Scientist: What is the target, and where does the binder sit on it?

Colleague: It is a bacterial four-helix bundle protein. The site is a helical surface where alanines and leucines lie beside polar and charged side chains. All the structures and binding effects we discuss are computed, not measured.

Scientist: The target sequence is: MPDVVTYRDLDAWSQSMDLVEQCYKVTRSFPADERFGLTSQLRRAACSIPSNVAEGHCRRSTAVYANHVSIALGSHGELETSLDIACRLGMLSKAEKLALDLATASVGRLLSGLHRSLENKIARSIPPRR

The starting minibinder, 67 residues long, is: SEERKRELTTIIQALGRANRKARNALFNLVMSGDESSAAQERMASLLEAPLSYYAQLHAAFDEYDAL

Predicted starting complex, target first:
């Protein structure tokens, strides 16, 4: 039977890939003068999430994997902030913001669950004290 | 038990697929720009489904981790 940790990182990766596509779709309508500003920042933060999940998954160390997921969680926070900024500036509609908030929240909770699972695995593998 | 872990794995997989499908359907509906009352009713249903699937997914993971 597949490991549940494997399903968590597959879900986190798959849903964050969908989120990247959705972020690209909504930012295509952003003002051109944001090309190197908010558009770039938002897309970079979004792409960083699945990239770190995939890179961490390929590592042989649970601790290195947990660190990559921690980096993905940081990028997730940056993405949430960028989406809030875009909405406050009127660059996202309320409906677009709501749909993206649900997607971001789902990804964030998957990342937090994955991170907790990896930290628990690390704690269980620490040798007993002498 | 190992039997319960296998059951939970199946549930987790199904909930993950359902959650992803519902969220993507919601996003696509929003991007369509359809403001008909049928689309608004669909949107309300899709808003509720991801929250329910996410809650169930978390509960299934928590039970699995406790075994």

Is the interaction likely to be reinforced by F27L? Phe27, on the binder's first helix, rests against the target's Gln22, Lys25, Val26 and Leu100.

Colleague: No, likely undermined, and severely. The variant cannot be placed reliably on the target. Leucine is still hydrophobic, but probably cannot replace the ring's broad surface.

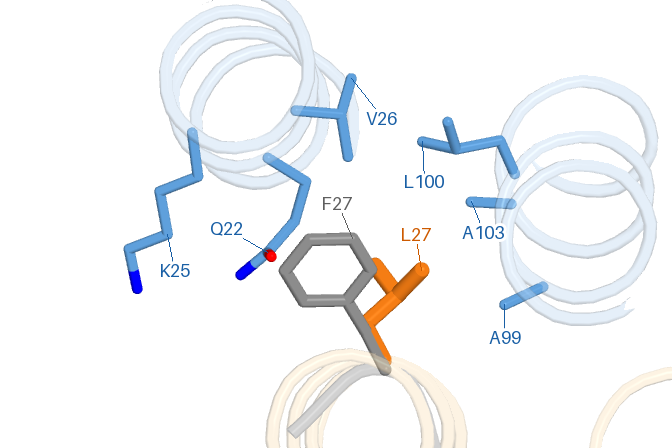
F27L beside target Gln22, Lys25, Val26 and Leu100, with the old side chain gray, the new one orange and target residues blue. Only one of the repeated predictions is pictured each time, with dashes for its possible hydrogen bonds; some don't hold up in repeat predictions, and the text doesn't count them.

Scientist: How do R20D and H58Q affect the bound state? Binder Arg20 lies against target Ser14 and Gln15 and forms a salt bridge with Asp18. His58, on the binder's second helix, grazes target Arg109.

Colleague: It is predicted to be destabilised, with no clear docking position. Aspartate may repel target Asp18, though either swap could contribute.

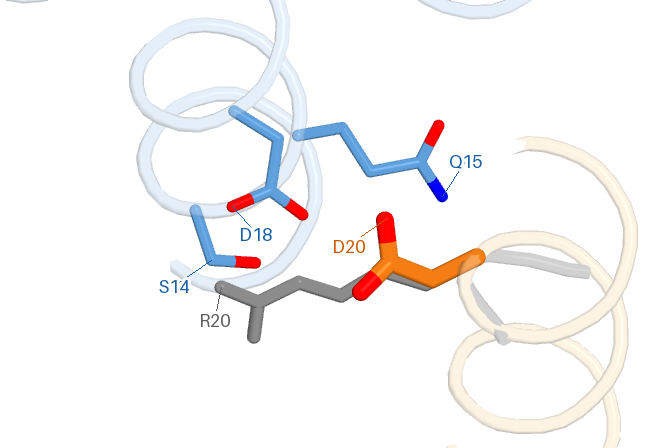
R20D near target Ser14, Gln15 and Asp18.

Scientist: Would you expect L51F to loosen the hold? That second-helix leucine touches target Leu102.

Colleague: No, the predicted hold is about unchanged. Phenylalanine finds no lasting contact, suggesting that the leucine's contribution is modest. We keep the starting design.

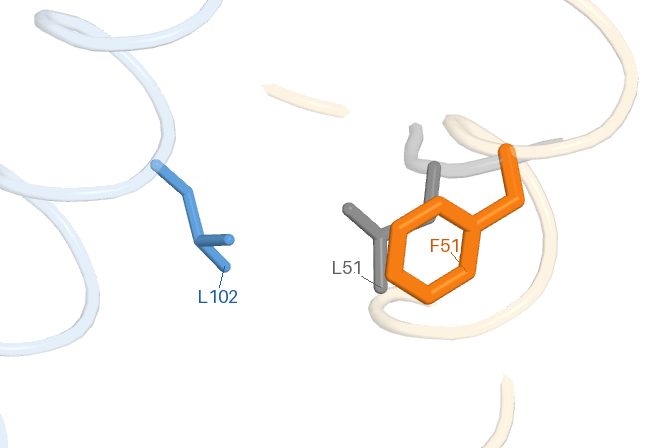
L51F near target Leu102.

Scientist: Characterise the effect of R20V with L47V. Binder Arg20 pairs with target Asp18, and second-helix Leu47 meets target Leu98.

Colleague: Unfavourable: predicted binding suffers, and the placement becomes uncertain. Valine cannot form the salt bridge, which is a plausible cause, but the swaps are not separated here.

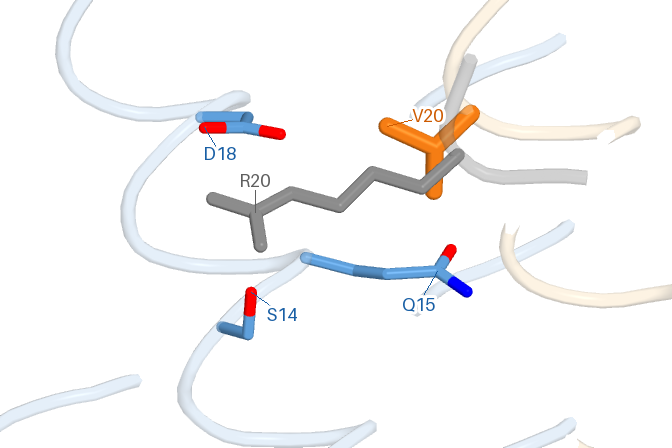
R20V beside target Ser14, Gln15 and Asp18.

Scientist: Give a verdict on R23H with F27I: tighter, looser or the same? First-helix Arg23 hydrogen-bonds to target Gln15 and touches Ala103 and Ser106, while binder Phe27 covers the patch around target Val26.

Colleague: Far looser, by prediction, with no dependable bound arrangement. Since F27L is so costly alone, losing the ring probably matters here too.

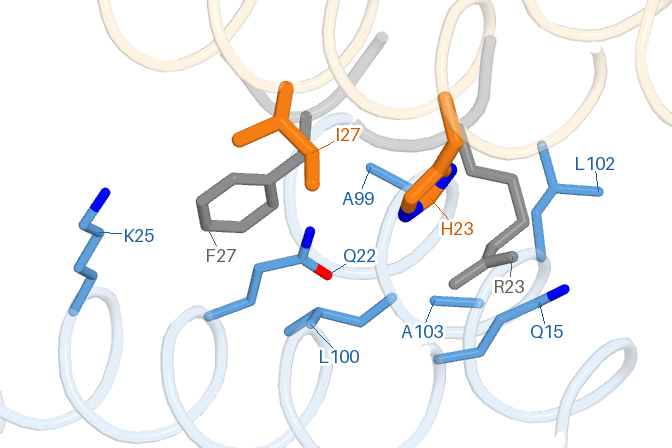
R23H and F27I laid onto the earlier design's pose, near target Gln15, Gln22, Leu100 and Ala103.

Scientist: Is the interaction likely to be reinforced by R23L alone, replacing that arginine next to target Gln15?

Colleague: Yes, likely reinforced. Leucine gives up the hydrogen bond and settles against target Leu102 and Ala103, a nonpolar surface that probably suits it better than a charged side chain. This becomes the best design so far.

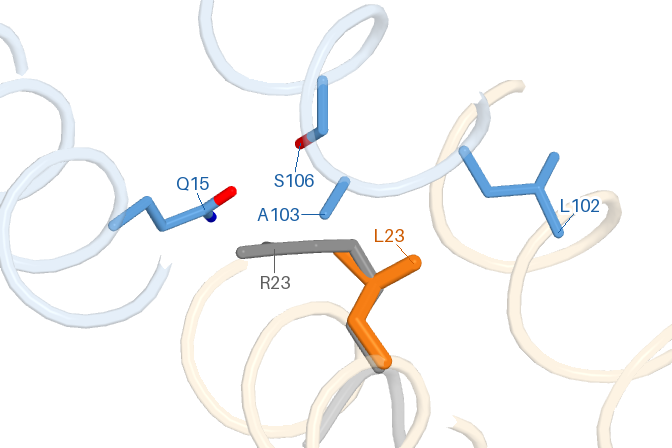
R23L among target Gln15, Leu102, Ala103 and Ser106.

Scientist: What is the impact of V30Y and Y64T on the bound state? First-helix Val30 touches target Ala95 and Glu96, and second-helix Tyr64 touches target Val4.

Colleague: It is predicted to be greatly destabilised, and its geometry is unresolved. Tyrosine may be too bulky for the valine's space, though the loss of binder Tyr64 could also matter.

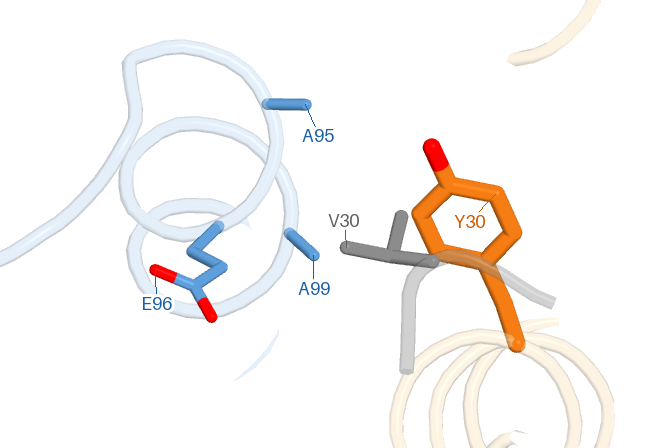
V30Y near target Ala95, Glu96 and Ala99.

Scientist: Would Y54E with F61E loosen the hold? On the binder's second helix, Tyr54 touches target Ala105, Ser106 and Arg109, while Phe61 touches target Val4, Arg8 and Leu110.

Colleague: No, they are expected to tighten it. Each glutamate forms a salt bridge with target Arg109, and the binder shifts. Its Leu57 reaches that arginine, its Asp65 trades target Arg8 for Arg116, and its Gln13 and Tyr64 leave target Tyr7 and Val4. Better charge matching may explain the gain. Both swaps carry forward.

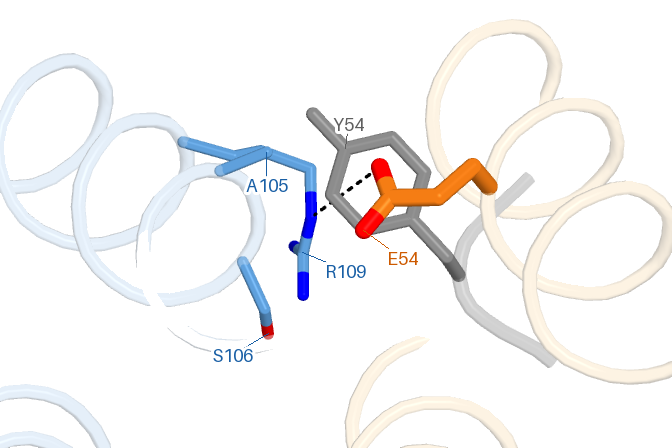
Y54E beside target Ala105, Ser106 and Arg109.

Scientist: Characterise the effect of F27V. The binder's ring still lies against target Gln22, Lys25, Val26 and Leu100.

Colleague: Unfavourable: modelled binding suffers. Valine touches target Gln22 and Ala99, and binder Val30 and Met31 pick up contacts nearby, but apparently these do not make up for the ring.

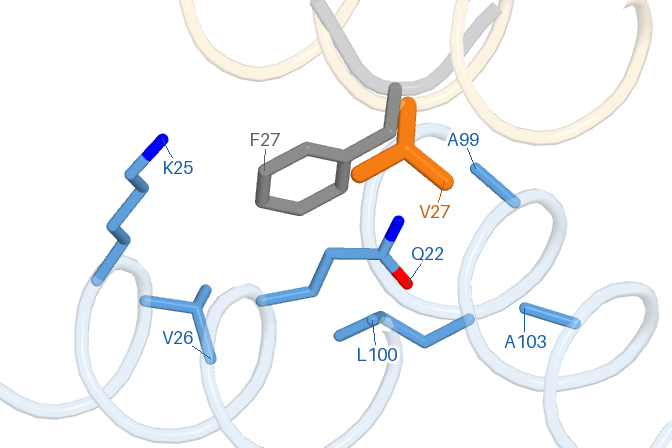
F27V among target Gln22, Lys25, Val26, Ala99 and Leu100.

Scientist: Tighter, looser or the same for R20L with E61Q? Binder Arg20 bonds to target Ser14 and Asp18, and binder Glu61 pairs with target Arg109.

Colleague: Looser, as computed. Leucine retains only contact with target Gln15, and glutamine just brushes target Arg116. Losing the charge pairing probably hurts, although each swap's share is unknown.

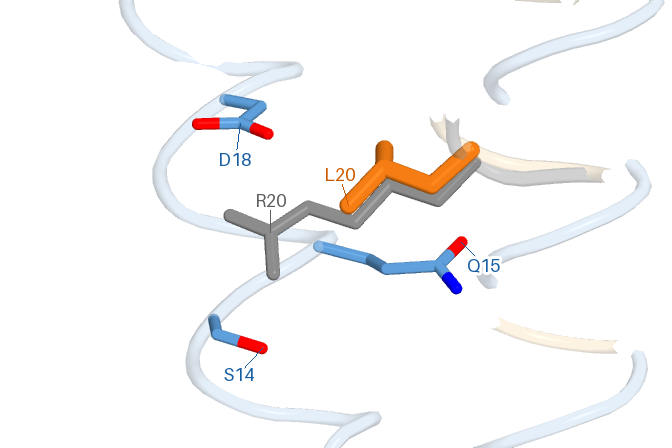
R20L near target Ser14, Gln15 and Asp18.

Scientist: Is F27E likely to reinforce the interaction? The ring's neighbours include target Lys25 as well as Val26 and Leu100.

Colleague: No, it likely undermines it badly, leaving no trustworthy placement. Burying a charge against nonpolar side chains presumably costs more than the lysine could repay.

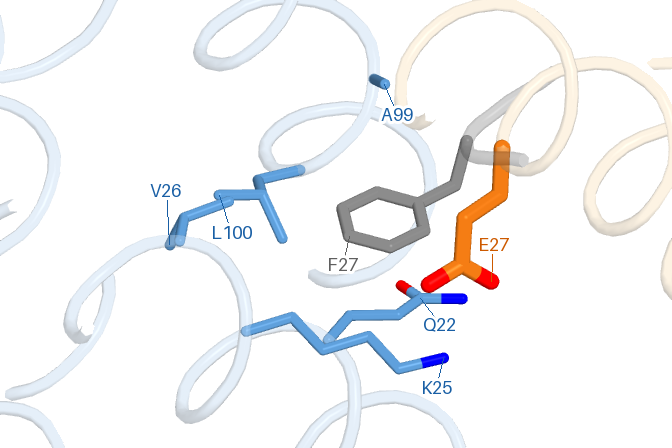
F27E laid onto the earlier design's pose, beside target Gln22, Lys25, Val26 and Leu100.

Scientist: How would you characterise the bound state with E54N and E61W? Both binder glutamates pair with target Arg109.

Colleague: Essentially unaltered in the prediction. Asparagine rests against target Arg109, tryptophan meets target Leu110 and Gly113, and binder Leu57 loses touch with the arginine. New packing may offset the lost salt bridges, so those seem replaceable. The best design so far keeps its glutamates.

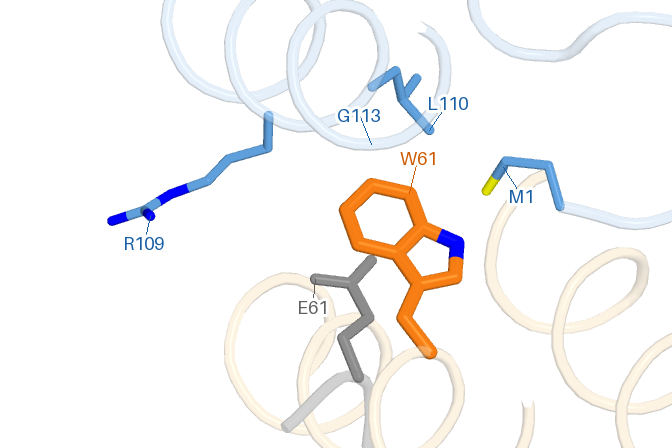
E61W near target Arg109, Leu110 and Gly113.

Scientist: Would you expect G16N with R17K to loosen the hold? On the binder's first helix, Gly16 hardly reaches target Gln15, and Arg17 has no regular partner.

Colleague: No, the modelled hold tightens. Binder Asn16 hydrogen-bonds to target Asp11 and Arg109 and makes a backbone hydrogen bond with Gln15. Binder Glu54 gains a bond to target Ser106, and both it and binder His58 lean on Arg109. The lysine stays unengaged, so asparagine looks the likelier contributor, but it is not tested alone. Both swaps are kept.

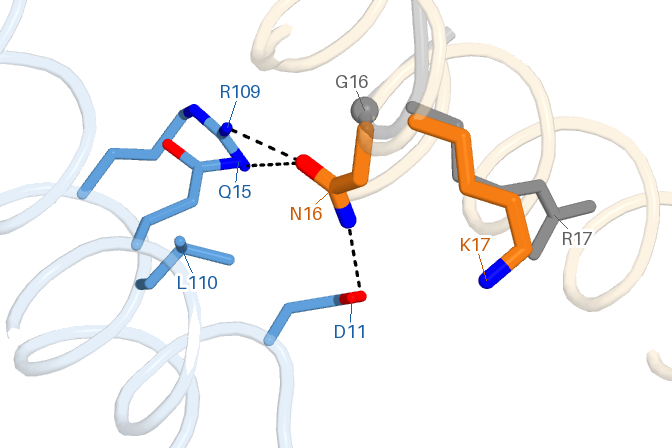
G16N and R17K with target Asp11, Gln15 and Arg109.

Scientist: Characterise the effect of L57Y with E61W. Binder Leu57 and Glu61 both contact target Arg109.

Colleague: Unfavourable: predicted binding suffers. Tyrosine meets target Leu110, and this time tryptophan finds no stable partner. The binder also loses its hydrogen bonds from Asn16 to target Arg109 and from Glu54 to target Ser106, and its Leu23 leaves target Ala103. The large rings may disturb the surrounding fit.

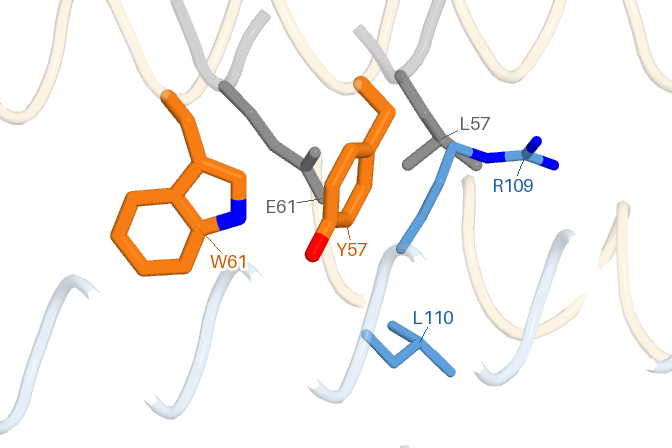
L57Y and E61W beside target Arg109 and Leu110.

Scientist: What is your verdict on L57K with D65E? Binder Leu57 rests on target Arg109, and binder Asp65 pairs with target Arg116.

Colleague: About the same predicted binding. Lysine only skims target Leu110, and glutamate only skims Arg116. The same hydrogen bonds from binder Asn16 and Glu54 disappear, as does its His58 contact, so the contacts do not explain the tie. Neither swap is kept.

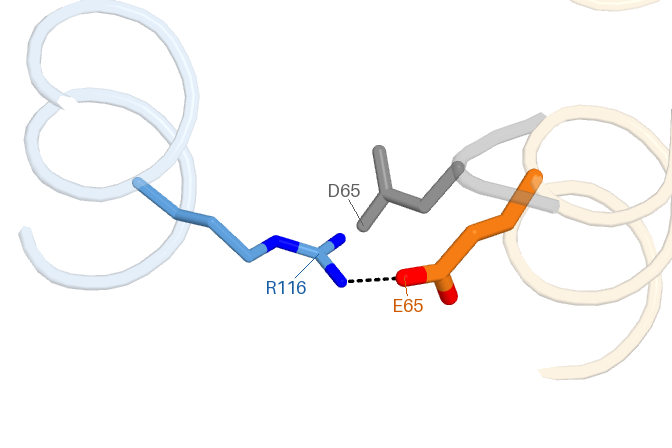
D65E near target Arg116.

Scientist: Are M31K and L57H likely to reinforce the interaction? First-helix Met31 touches target Lys25 and Val26, and binder Leu57 touches target Arg109.

Colleague: No, they likely undermine it severely. Lysine forms a salt bridge with target Glu96 and histidine stays against Arg109, but binder Asn16, Glu54 and His58 lose the same contacts as in the previous trial. Those losses are tolerated there, so giving up methionine's nonpolar packing is a suspect, though histidine may share the blame.

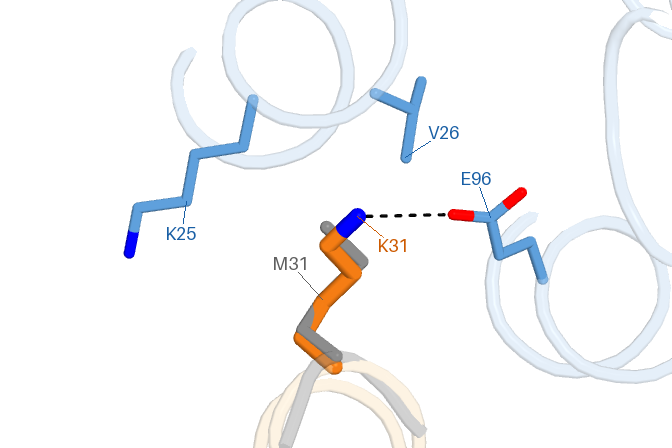
M31K among target Lys25, Val26 and Glu96.

Scientist: How do L26V and L47V affect the bound state? The binder's first-helix Leu26 touches target Ala99, and its Leu47 touches target Leu98.

Colleague: It is predicted to be stabilised. Binder Val26 stays on target Ala99, which binder Phe27 now also reaches, and binder Val47 moves to target Leu102. Shorter side chains may let the helices seat more closely. Both join the best design so far.

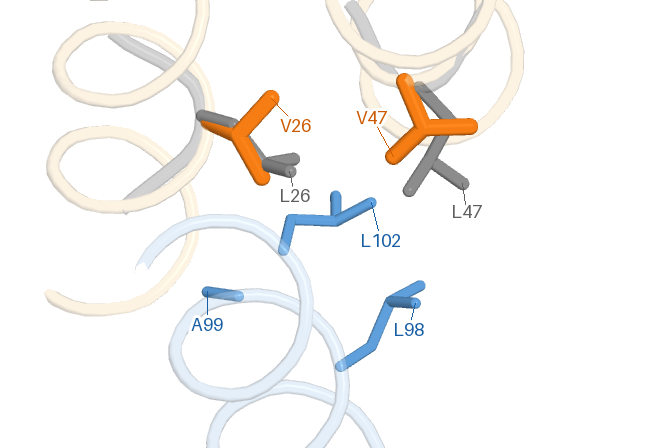
L26V and L47V beside target Leu98, Ala99 and Leu102.

Scientist: Would V26Y with E61Q loosen the hold? Binder Val26 sits on target Ala99, and binder Glu61 pairs with target Arg109.

Colleague: Yes, it is expected to loosen. Tyrosine spreads across target Leu98, Ala99 and Leu102, while glutamine loses the salt bridge and scarcely reaches target Arg116. Crowding, the missing charge or both could outweigh the wider contact.

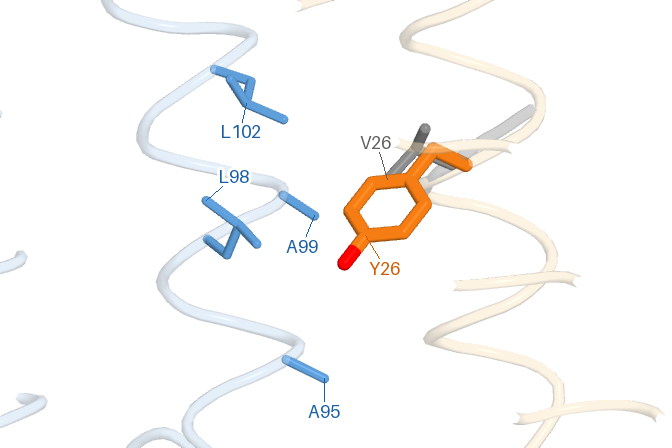
V26Y near target Leu98, Ala99 and Leu102.

Scientist: Which design is best overall?

Colleague: The one carrying G16N, R17K, R23L, L26V, L47V, Y54E and F61E. It is predicted to bind far better than the start, and its interface is modelled with confidence.

Its sequence is: SEERKRELTTIIQALNKANRKALNAVFNLVMSGDESSAAQERMASLVEAPLSYEAQLHAAEDEYDAL

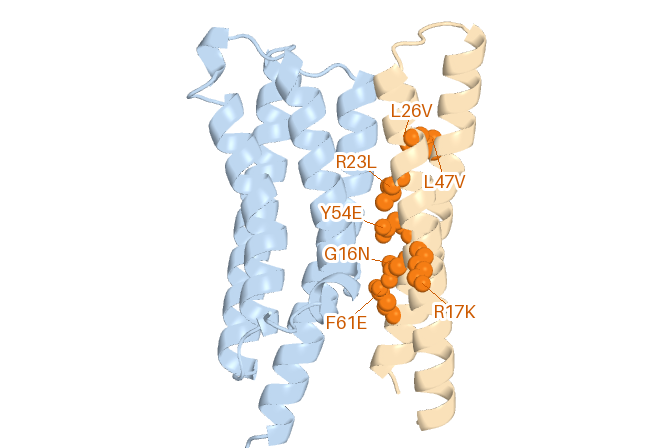
The whole final complex, with the target pale blue, the binder pale orange and side chains that differ from the start as orange spheres.

Scientist: So what does this target want from a binder?

Colleague: The predictions favour a hydrophobic centre built around binder Phe27, whose ring covers target Gln22, Lys25, Val26 and Ala99, and binder Leu23, against target Leu102 and Ala103. Single swaps support both choices. Around them, paired swaps point to compact valines at binder positions 26, 30 and 47, and methionine at 31.

On the polar side, they favour binder Arg20 opposite target Asp18, and a hydrogen-bonding Asn16 near target Asp11. Binder Asn19 and Asn24 also supply hydrogen bonds, though neither is varied. Acidic side chains at binder positions 54, 61 and 65 suit target Arg109 and Arg116, although asparagine at 54 with tryptophan at 61 does about as well.

The predictions argue against replacing the binder's Phe27, whether with a smaller hydrophobic residue or an acid. Less certainly, because the swaps come in pairs, they discourage removing its Arg20, putting a charge at 31, or placing a bulky tyrosine at 26, 30 or 57.